# Changes to a minibinder against a Tessaracoccus phosphatase

The target was the low molecular weight protein-tyrosine-phosphatase from Tessaracoccus.

Target sequence: MTRLIFVCWGNICRSPIAERVARRMADERGLDLEIESFGISSEEAGNGIDRRAVRVLTEAGYDAANHRARRITAEDLDDALVVAVEPFHVERLEKLLPTANVHLLNDFNPDKPKGESLIDPWYGDQDGFYDTLADVEAAMPAILDAAVSPG

Starting binder sequence: QGPPFDPNMTAEEVVASFRRWTEERMAEAQRSGSPGELREAKRDLKRNYRALGEAVLLRDDAEEIDDALVAIAQEALAQ

Structure prediction before any mutation:
């Protein structure tokens, strides 16, 4: 079973959105993936998904329940396709485990240039969360293709 | 202005810088008596925590620093 892991700073906005979108799309395609998300920081450890992210997820029909934010470890990175949301996060994860298979989420988005961060919506209003969801949805088909393509 | 930072600072120095800055920023907001200023101070706290966390992110002691900064931030946000 292939592991697909999403990582953002606090694990309450961007990476949970990516996780829940991936779970539904993988289910719709009948893919057998273990899908999780983590944070670079322990800032929000134990907390659920940000209320603004819950709103956009549930309005679009995604599950937003039972999330508990947690910081990623080197062990979590092993034997997984890892998708982070900012270039600095990719660098950190590669330092944590040099053999990790880490990629930038927006590198999978056909509408984005390479190397672009998924903008952190935390500092803005509710509208930024809709933009985050749209960007994640646009990138997800290619992410799932990568997760199931051993050759 | 955020907490003073220099790449050569020890973990202890980074944590002390953030603690001092946090105490001053929160005291400023409390003196204002404004709920809006307190909310803005908490946003500033999170912004500067993350900026400092990113600044040390590639160091070997990054997790030690992050744990200490989170503790300071959580204590301040609970006030």
């Amino acid at each position: 079973m292939t592991r697909l892991i999403f990582v953002c700073w606090g694990n309450i906005c961007r990476s949970p959105i990516a996780e829940r979108v991936a779970r539904r799309m993988a289910d719709e395609r009948g893919l057998d993936l273990e899908i999780e998300s983590f944070g670079i920081s322990s800032e929000e450890a134990g907390n659920g998904i940000d209320r603004r992210a819950v709103r956009v997820l549930t309005e679009a029909g995604y599950d937003a329940a039972n999330h508990r934010a947690r910081r990623i470890t080197a062990e979590d990175l092993d034997d997984a396709l890892v998708v982070a949301v900012e270039p600095f996060h990719v660098e950190r994860l590669e330092k944590l485990l040099p053999t990790a298979n880490v990629h930038l989420l927006n590198d999978f988005n056909p509408d984005k240039p390479k190397g672009e961060s998924l903008i952190d919506p935390w500092y803005g209003d509710q509208d930024g969360f809709y933009d985050t969801l749209a960007d994640v949805e646009a990138a997800m088909p290619a992410i799932l293709d990568a997760a199931v393509s051993p050759g | 202005q955020g907490p003073p930072f220099d790449p050569n600072m020890t973990a202890e120095e980074v944590v002390a810088s953030f603690r001092r800055w946090t105490e001053e920023r929160m005291a400023e907001a409390q003196r204002s008596g404004s709920p809006g200023e307190l909310r803005e101070a908490k946003r500033d706290l999170k912004r500067n925590y993350r900026a400092l966390g990113e600044a040390v992110l590639l160091r070997d002691d990054a997790e030690e620093i992050d744990d200490a900064l989170v503790a300071i931030a959580q204590e301040a946000l609970a006030q």

All structures and changes in binding described here were predicted, not measured.

1. K46→E with R47→H, in the binder's second helix, was predicted to be strongly unfavorable for binding. In the starting design, K46 formed salt bridges with target E43 and E44 and lay against target W122, while binder R47 only grazed target Y123. The mutant could not be placed reliably, but a carboxylate facing those glutamates would plausibly have been repelled.

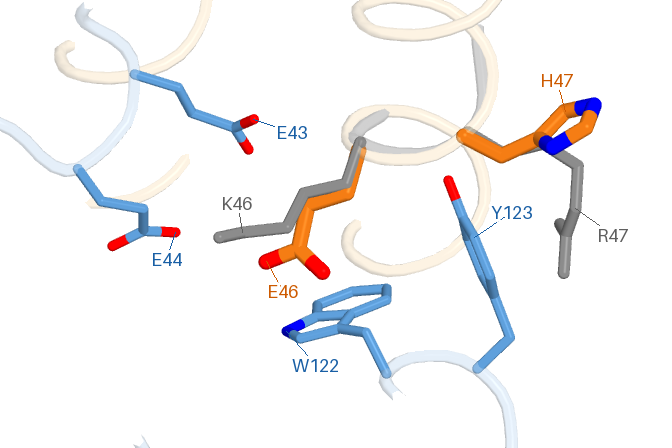
K46→E and R47→H overlaid on the earlier pose, with old side chains in gray, new ones in orange and target E43, E44, W122 and Y123 in blue. Only one of the repeated predictions is pictured each time, with dashes for its possible hydrogen bonds; the text follows the consensus of the predictions, so the two can differ.

2. With R43→S and R50→N, in the same helix, affinity was expected to fall far below that of the starting design. Binder R43 had hydrogen-bonded to the backbone of target Y123. Binder R50 had lain against target W9, W122 and Y123, hydrogen-bonded to that tyrosine and paired with target E43 and D120. Arginine suits such a mixture of rings and acids, which a short, neutral asparagine probably could not span, although no dependable pose emerged.

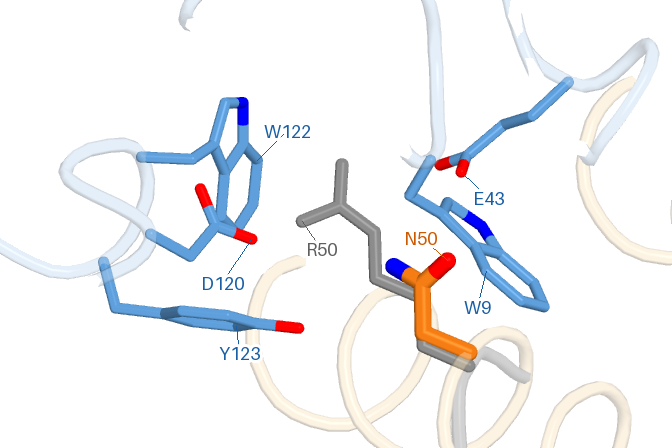
R50→N overlaid on the earlier pose, among target W9, E43, D120, W122 and Y123.

3. Once L57→A in the binder's loop and E63→D in its third helix were made, binding was expected to increase over the start. Alanine gave up the leucine's packing against target W9, F88 and R92 but kept the backbone hydrogen bond to R92. Binder D63 retained the salt bridge to target R92 and added one to R71, which may have outweighed the lost packing. Elsewhere, binder E54 moved from target W9 to F88, and binder D66 lost a hydrogen bond to target S42. This became the best design so far.

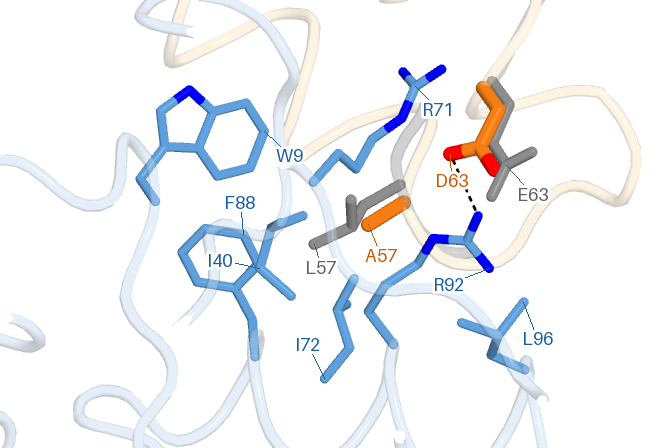
L57→A and E63→D, with target W9, R71, F88 and R92.

4. The mutant with R47→H and E54→D, both in the second helix, showed greatly reduced predicted binding. In the best design so far, R47 rested on target Y123 and E54 on target F88. The shorter replacements may have fallen short of those rings, but there was no trustworthy complex in which to check.

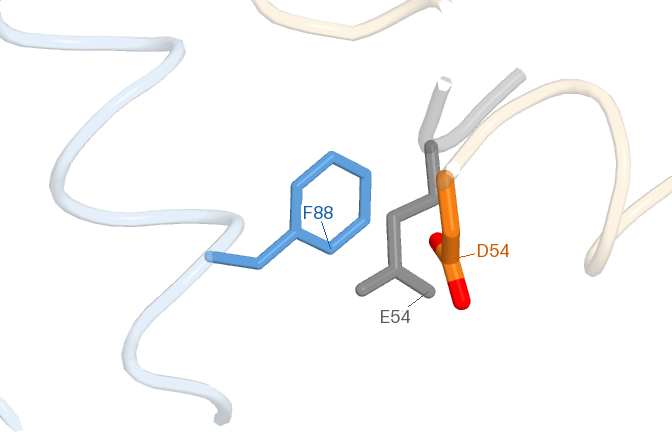
E54→D, with target F88.

5. Given K46→Y in the second helix and L58→D in the loop, binding was expected to be much diminished. Tyrosine removed the charge that had paired with target E43 and E44, and aspartate put an acid where leucine had touched target E91. Either could have suited these acidic patches poorly, though the mutant's placement was uncertain.

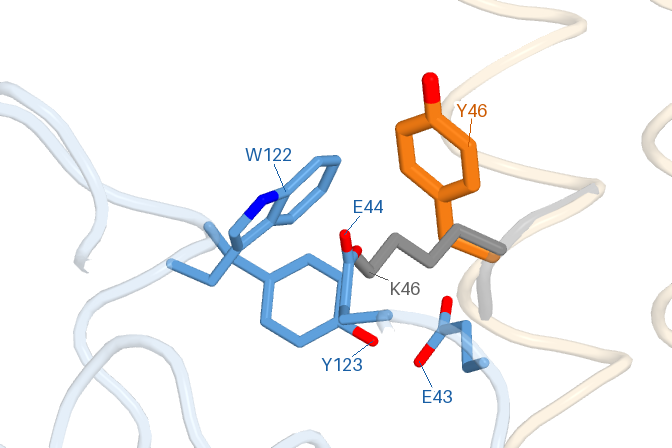
K46→Y overlaid on the earlier pose, near target E43, E44, W122 and Y123.

6. Y49→E with R50→F, neighbors in the second helix, was computed to be highly unfavorable. Y49 had hydrogen-bonded to target W9 and S41 and leaned on W9 and E43, while binder R50 had bridged target E43 and D120. No convincing pose was found. Adding an acid while removing a base probably made this face too negative for the target.

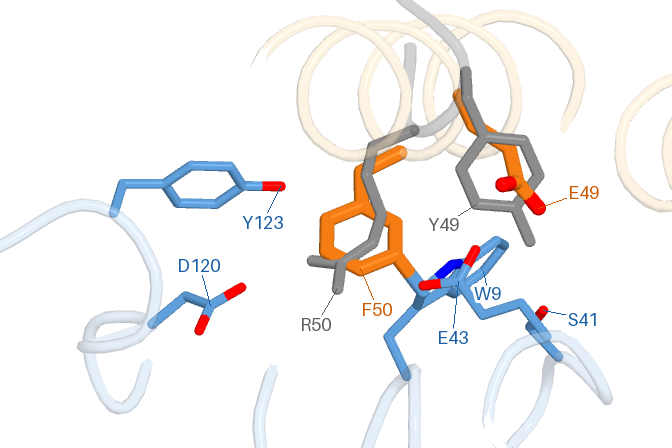
Y49→E and R50→F, with target W9, S41, E43, D120 and Y123.

7. With R50→F in the second helix and A57→V in the loop, predicted affinity dropped steeply. The binding mode was again unresolved. Phenylalanine could in principle have covered target W9, but could not replace the arginine's salt bridges. That seemed the likelier cause, since binder A57 had bonded to target R92 only through its backbone.

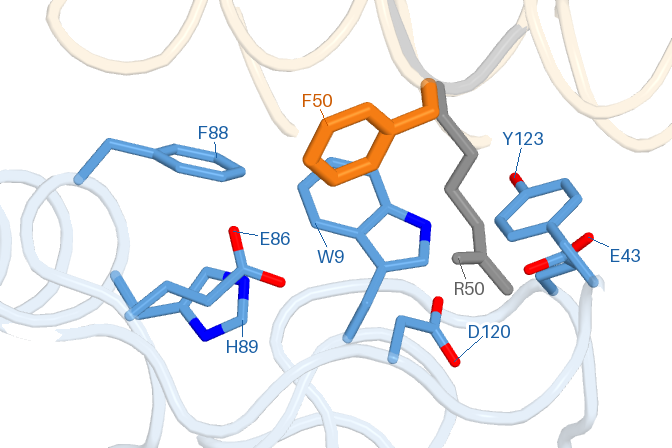
R50→F overlaid on the earlier pose, near target W9, E43, D120 and Y123.

8. Once E54→A in the second helix and D66→E in the third were introduced, binding was expected to fall far below the best design so far. E54 had contacted target F88, while binder D66 had hydrogen-bonded to target S41 and the S42 backbone and paired with target R71. Such a network depends on where the carboxylate sits, so an extra methylene may have spoiled it. Without a reliable pose, neither change could be singled out.

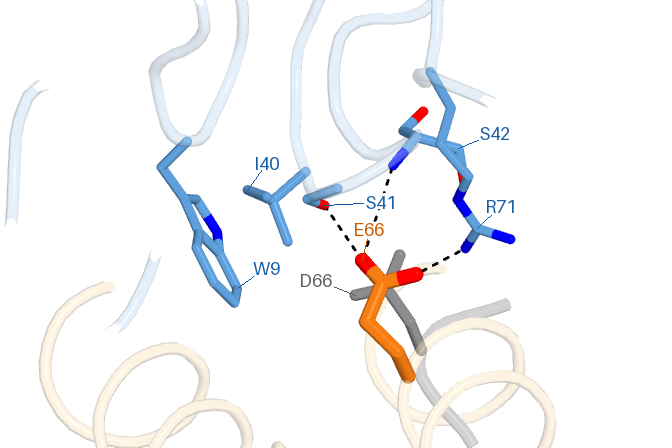
D66→E, with target S41, S42 and R71.

9. The mutant combining E54→D with A62→V, in the third helix, showed much weaker modelled binding. It had no well-defined position on the target. Binder A62 had only brushed target R92, so there was little contact to lose there. A second large loss involving D54 suggested that the glutamate's reach toward target F88 mattered, though valine, which fits helices poorly, may have contributed.

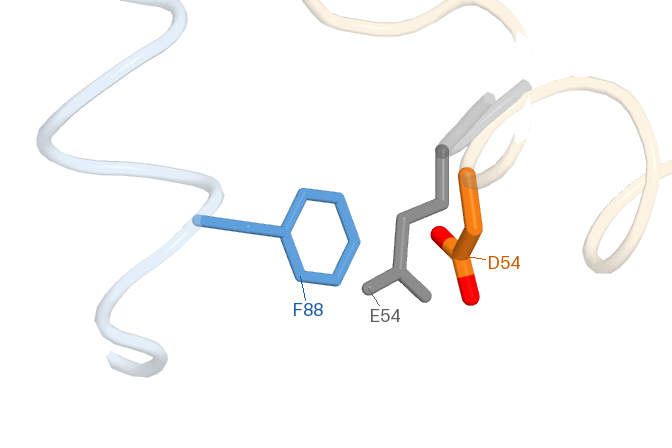
E54→D, beside target F88.

10. Given R50→S in the second helix and D60→Y in the loop, the prediction was for severely diminished binding. Serine could not reproduce the salt bridges to target E43 and D120, nor tyrosine the one to target K95. No credible complex emerged, but the result fitted the earlier losses on replacing binder R50.

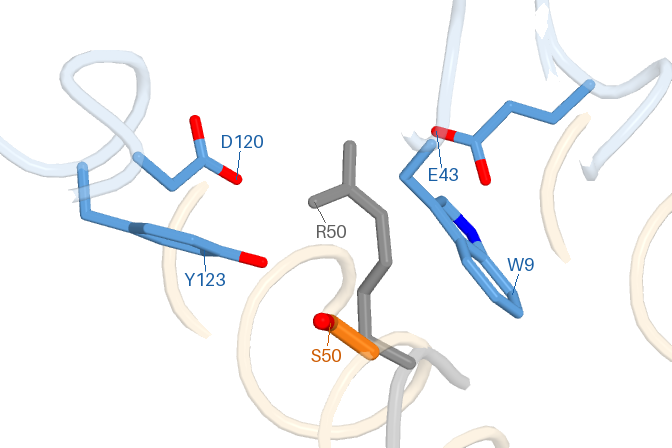
R50→S, with target W9, E43, D120 and Y123.

11. A62→F with Q74→H, both in the third helix, was predicted to be strongly favorable. Where alanine had hardly reached target R92, phenylalanine packed against target W9, I40 and R92. Histidine turned a glancing contact with target E43 into a hydrogen bond to its backbone. Binder E54 and A57 also settled against target W9, and the backbone of binder R59 bonded to target R92. Covering the hydrophobic patch was a plausible source of the gain, though the histidine may have shared in it. Both changes were carried forward.

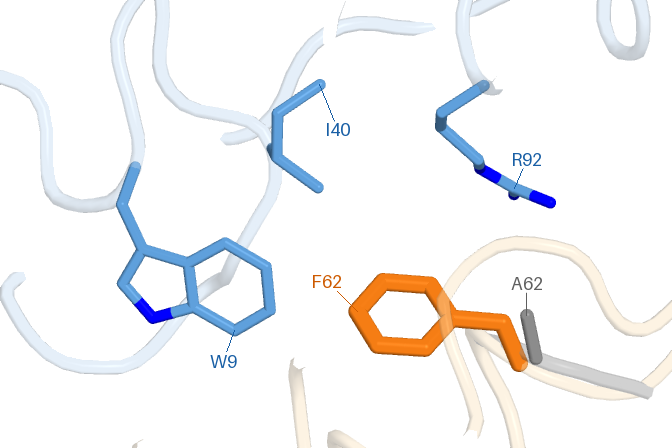
A62→F, with target W9, I40 and R92.

12. With F62→D and D66→Q in the third helix, affinity was expected to decrease sharply. D62 formed salt bridges with target R92 and K95 but abandoned W9 and I40. Binder Q66 kept none of the aspartate's bonds to target S41, S42 and R71, and binder K46 lost its salt bridges too. The new charge pairs, and extra packing by binder R50, apparently could not repay these losses.

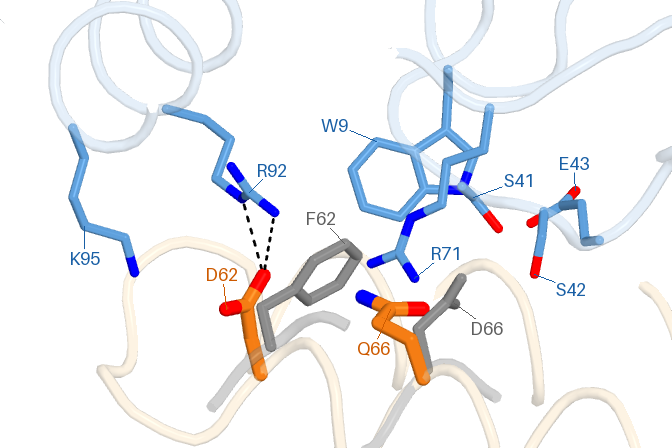
F62→D and D66→Q, with target W9, S41, S42, R71, R92 and K95.

13. Once G53→D in the second helix and L58→Y in the loop were made, computed binding decreased relative to the best design so far. D53 lay against target W9, but binder E54 and A57 lost their hold on that ring. Tyrosine merely skimmed target E91 and K95, whereas leucine had packed against E91 and R92. The larger side chains seemed to cost more packing than they supplied.

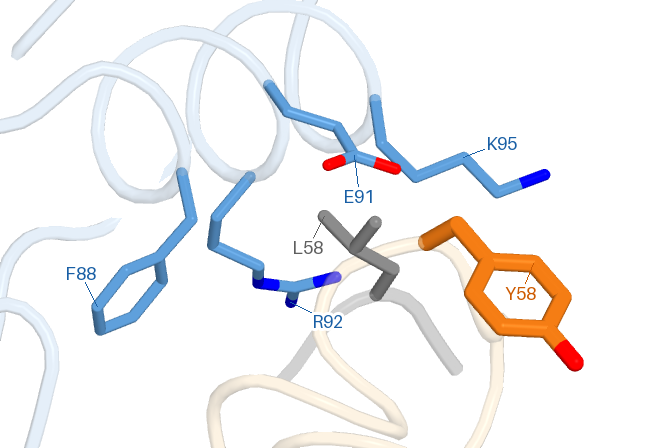
L58→Y, with target F88, E91, R92 and K95.

14. The G53→A and F62→Q mutant showed reduced binding in the prediction. Alanine gained contact with target W9, and glutamine lay along target R92 and hydrogen-bonded to it. However, the phenylalanine's contacts with target W9 and I40 were gone, and binder V70 came away from target S42. Again a polar bond from position 62 seemed a poor exchange for the ring, though crowding at position 53 could not be excluded.

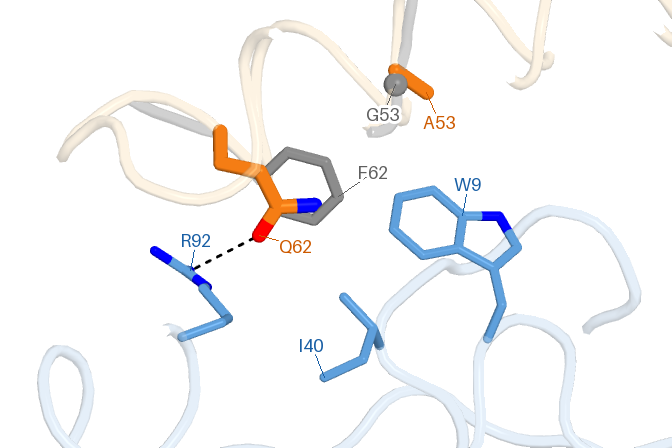
G53→A and F62→Q, with target W9, I40 and R92.

15. Given A57→V and D60→F in the loop, binding was expected to be essentially unaltered. Valine stayed against target W9 and F88 and exchanged the backbone hydrogen bond to R92 for packing. Phenylalanine gave up the salt bridge to target K95 and found no lasting partner. Binder R50 gained contact with target W122 and Y123, while binder K46 lost its salt bridges and Y49 its bond to target S41. Neither change was kept, but the tolerance of valine here pointed to R50→F as the trouble in mutant 7.

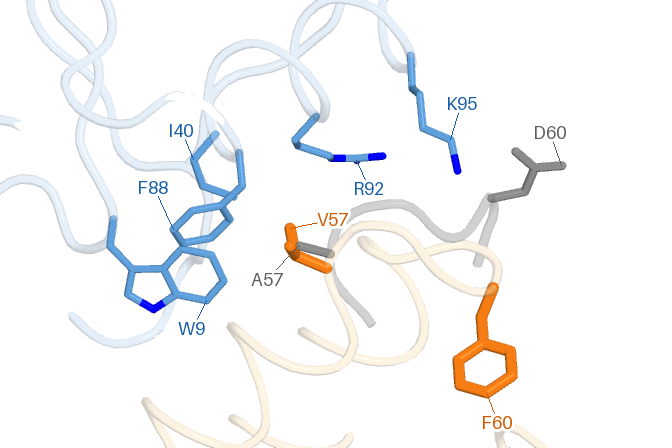
A57→V and D60→F, with target W9, F88, R92 and K95.

16. K46→R with Y49→L, in the second helix, was predicted to be favorable. Arginine stayed on target W122 without the lysine's salt bridges to E43 and E44, and leucine lost the hydrogen bond to target S41 and scarcely met E43. Binder E54 also drew near the like-charged target D120. These contacts did not explain the gain, which may have come indirectly, as binder R50 now packed against target W122 and Y123. This became the best design so far.

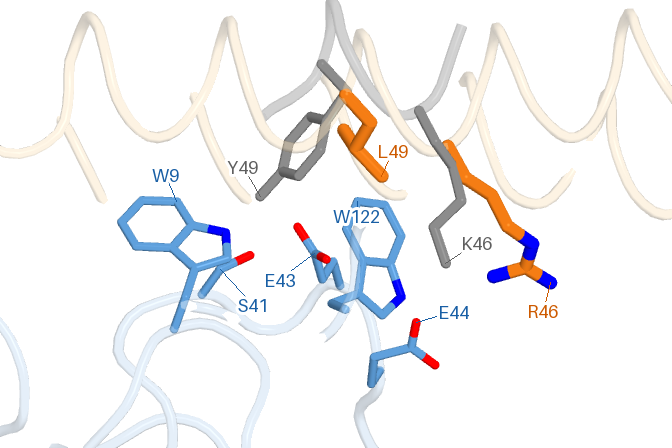
K46→R and Y49→L, with target S41, E43, E44 and W122.

17. With R46→M and R50→I, also in the second helix, predicted affinity fell greatly. Methionine preserved the contact with target W122. Isoleucine still touched target W9 and W122, but lost Y123 and the salt bridges to E43 and D120, and binder F62 slipped off target S41. Hydrophobic contact alone therefore seemed insufficient at position 50, even though it removed a positive charge from beside target R14.

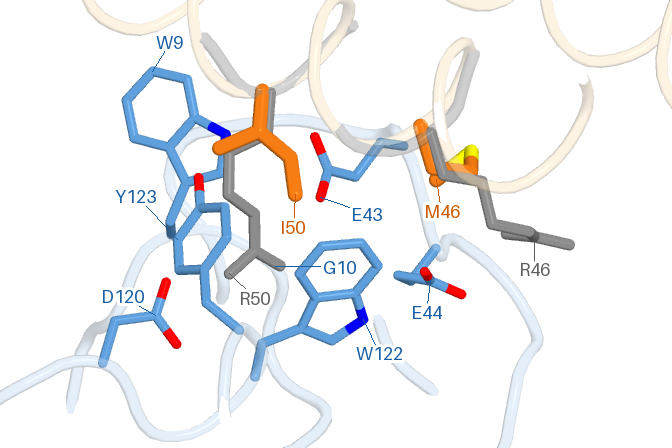
R46→M and R50→I, with target W9, E43, D120, W122 and Y123.

The best design overall was mutant 16, carrying K46→R, Y49→L, L57→A, A62→F, E63→D and Q74→H. It was predicted to bind far better than the start, with a confidently modelled interface.

Final binder sequence: QGPPFDPNMTAEEVVASFRRWTEERMAEAQRSGSPGELREAKRDLRRNLRALGEAVALRDDFDEIDDALVAIAHEALAQ

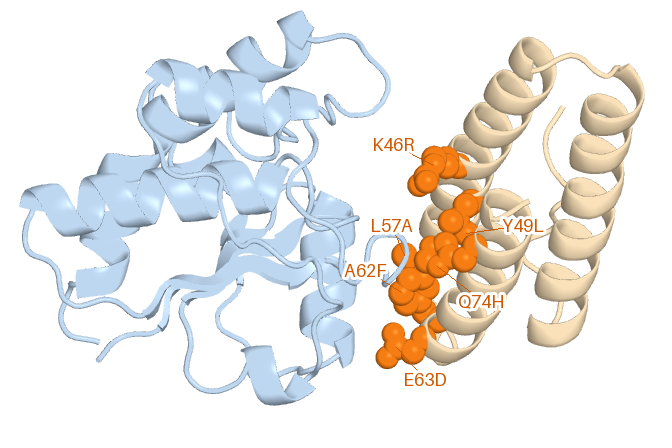
The final complex, with the target in pale blue, the binder in pale orange and side chains that differ from the start as orange spheres.

Because the changes came in pairs, preferences at single positions remained inferences. The predictions most consistently favored arginine at binder position 50, lying among target W9, W122 and Y123 and pairing with E43 and D120. Every replacement, whether polar, aliphatic or aromatic, accompanied a large loss. They also favored phenylalanine at binder position 62 over target W9 and I40, and aspartates at binder positions 63 and 66 facing target R71, with the former also reaching R92 and the latter S41 and S42.

Around this core, the favored binder had arginine at 46 against target W122, arginine at 47 against target Y123, glutamate at 54 and a small hydrophobic residue at 57 against target W9 and F88, leucine at 58 against target E91 and R92, and histidine at 74 bonded to the backbone of target E43. Salt bridges from binder positions 46 and 60 appeared dispensable, as did the tyrosine at 49. The predictions argued against giving the binder acids at 46, 49 or 58, a shorter side chain at 54, a polar residue at 62, a longer one at 66 or, less clearly, added bulk at 53 or 58.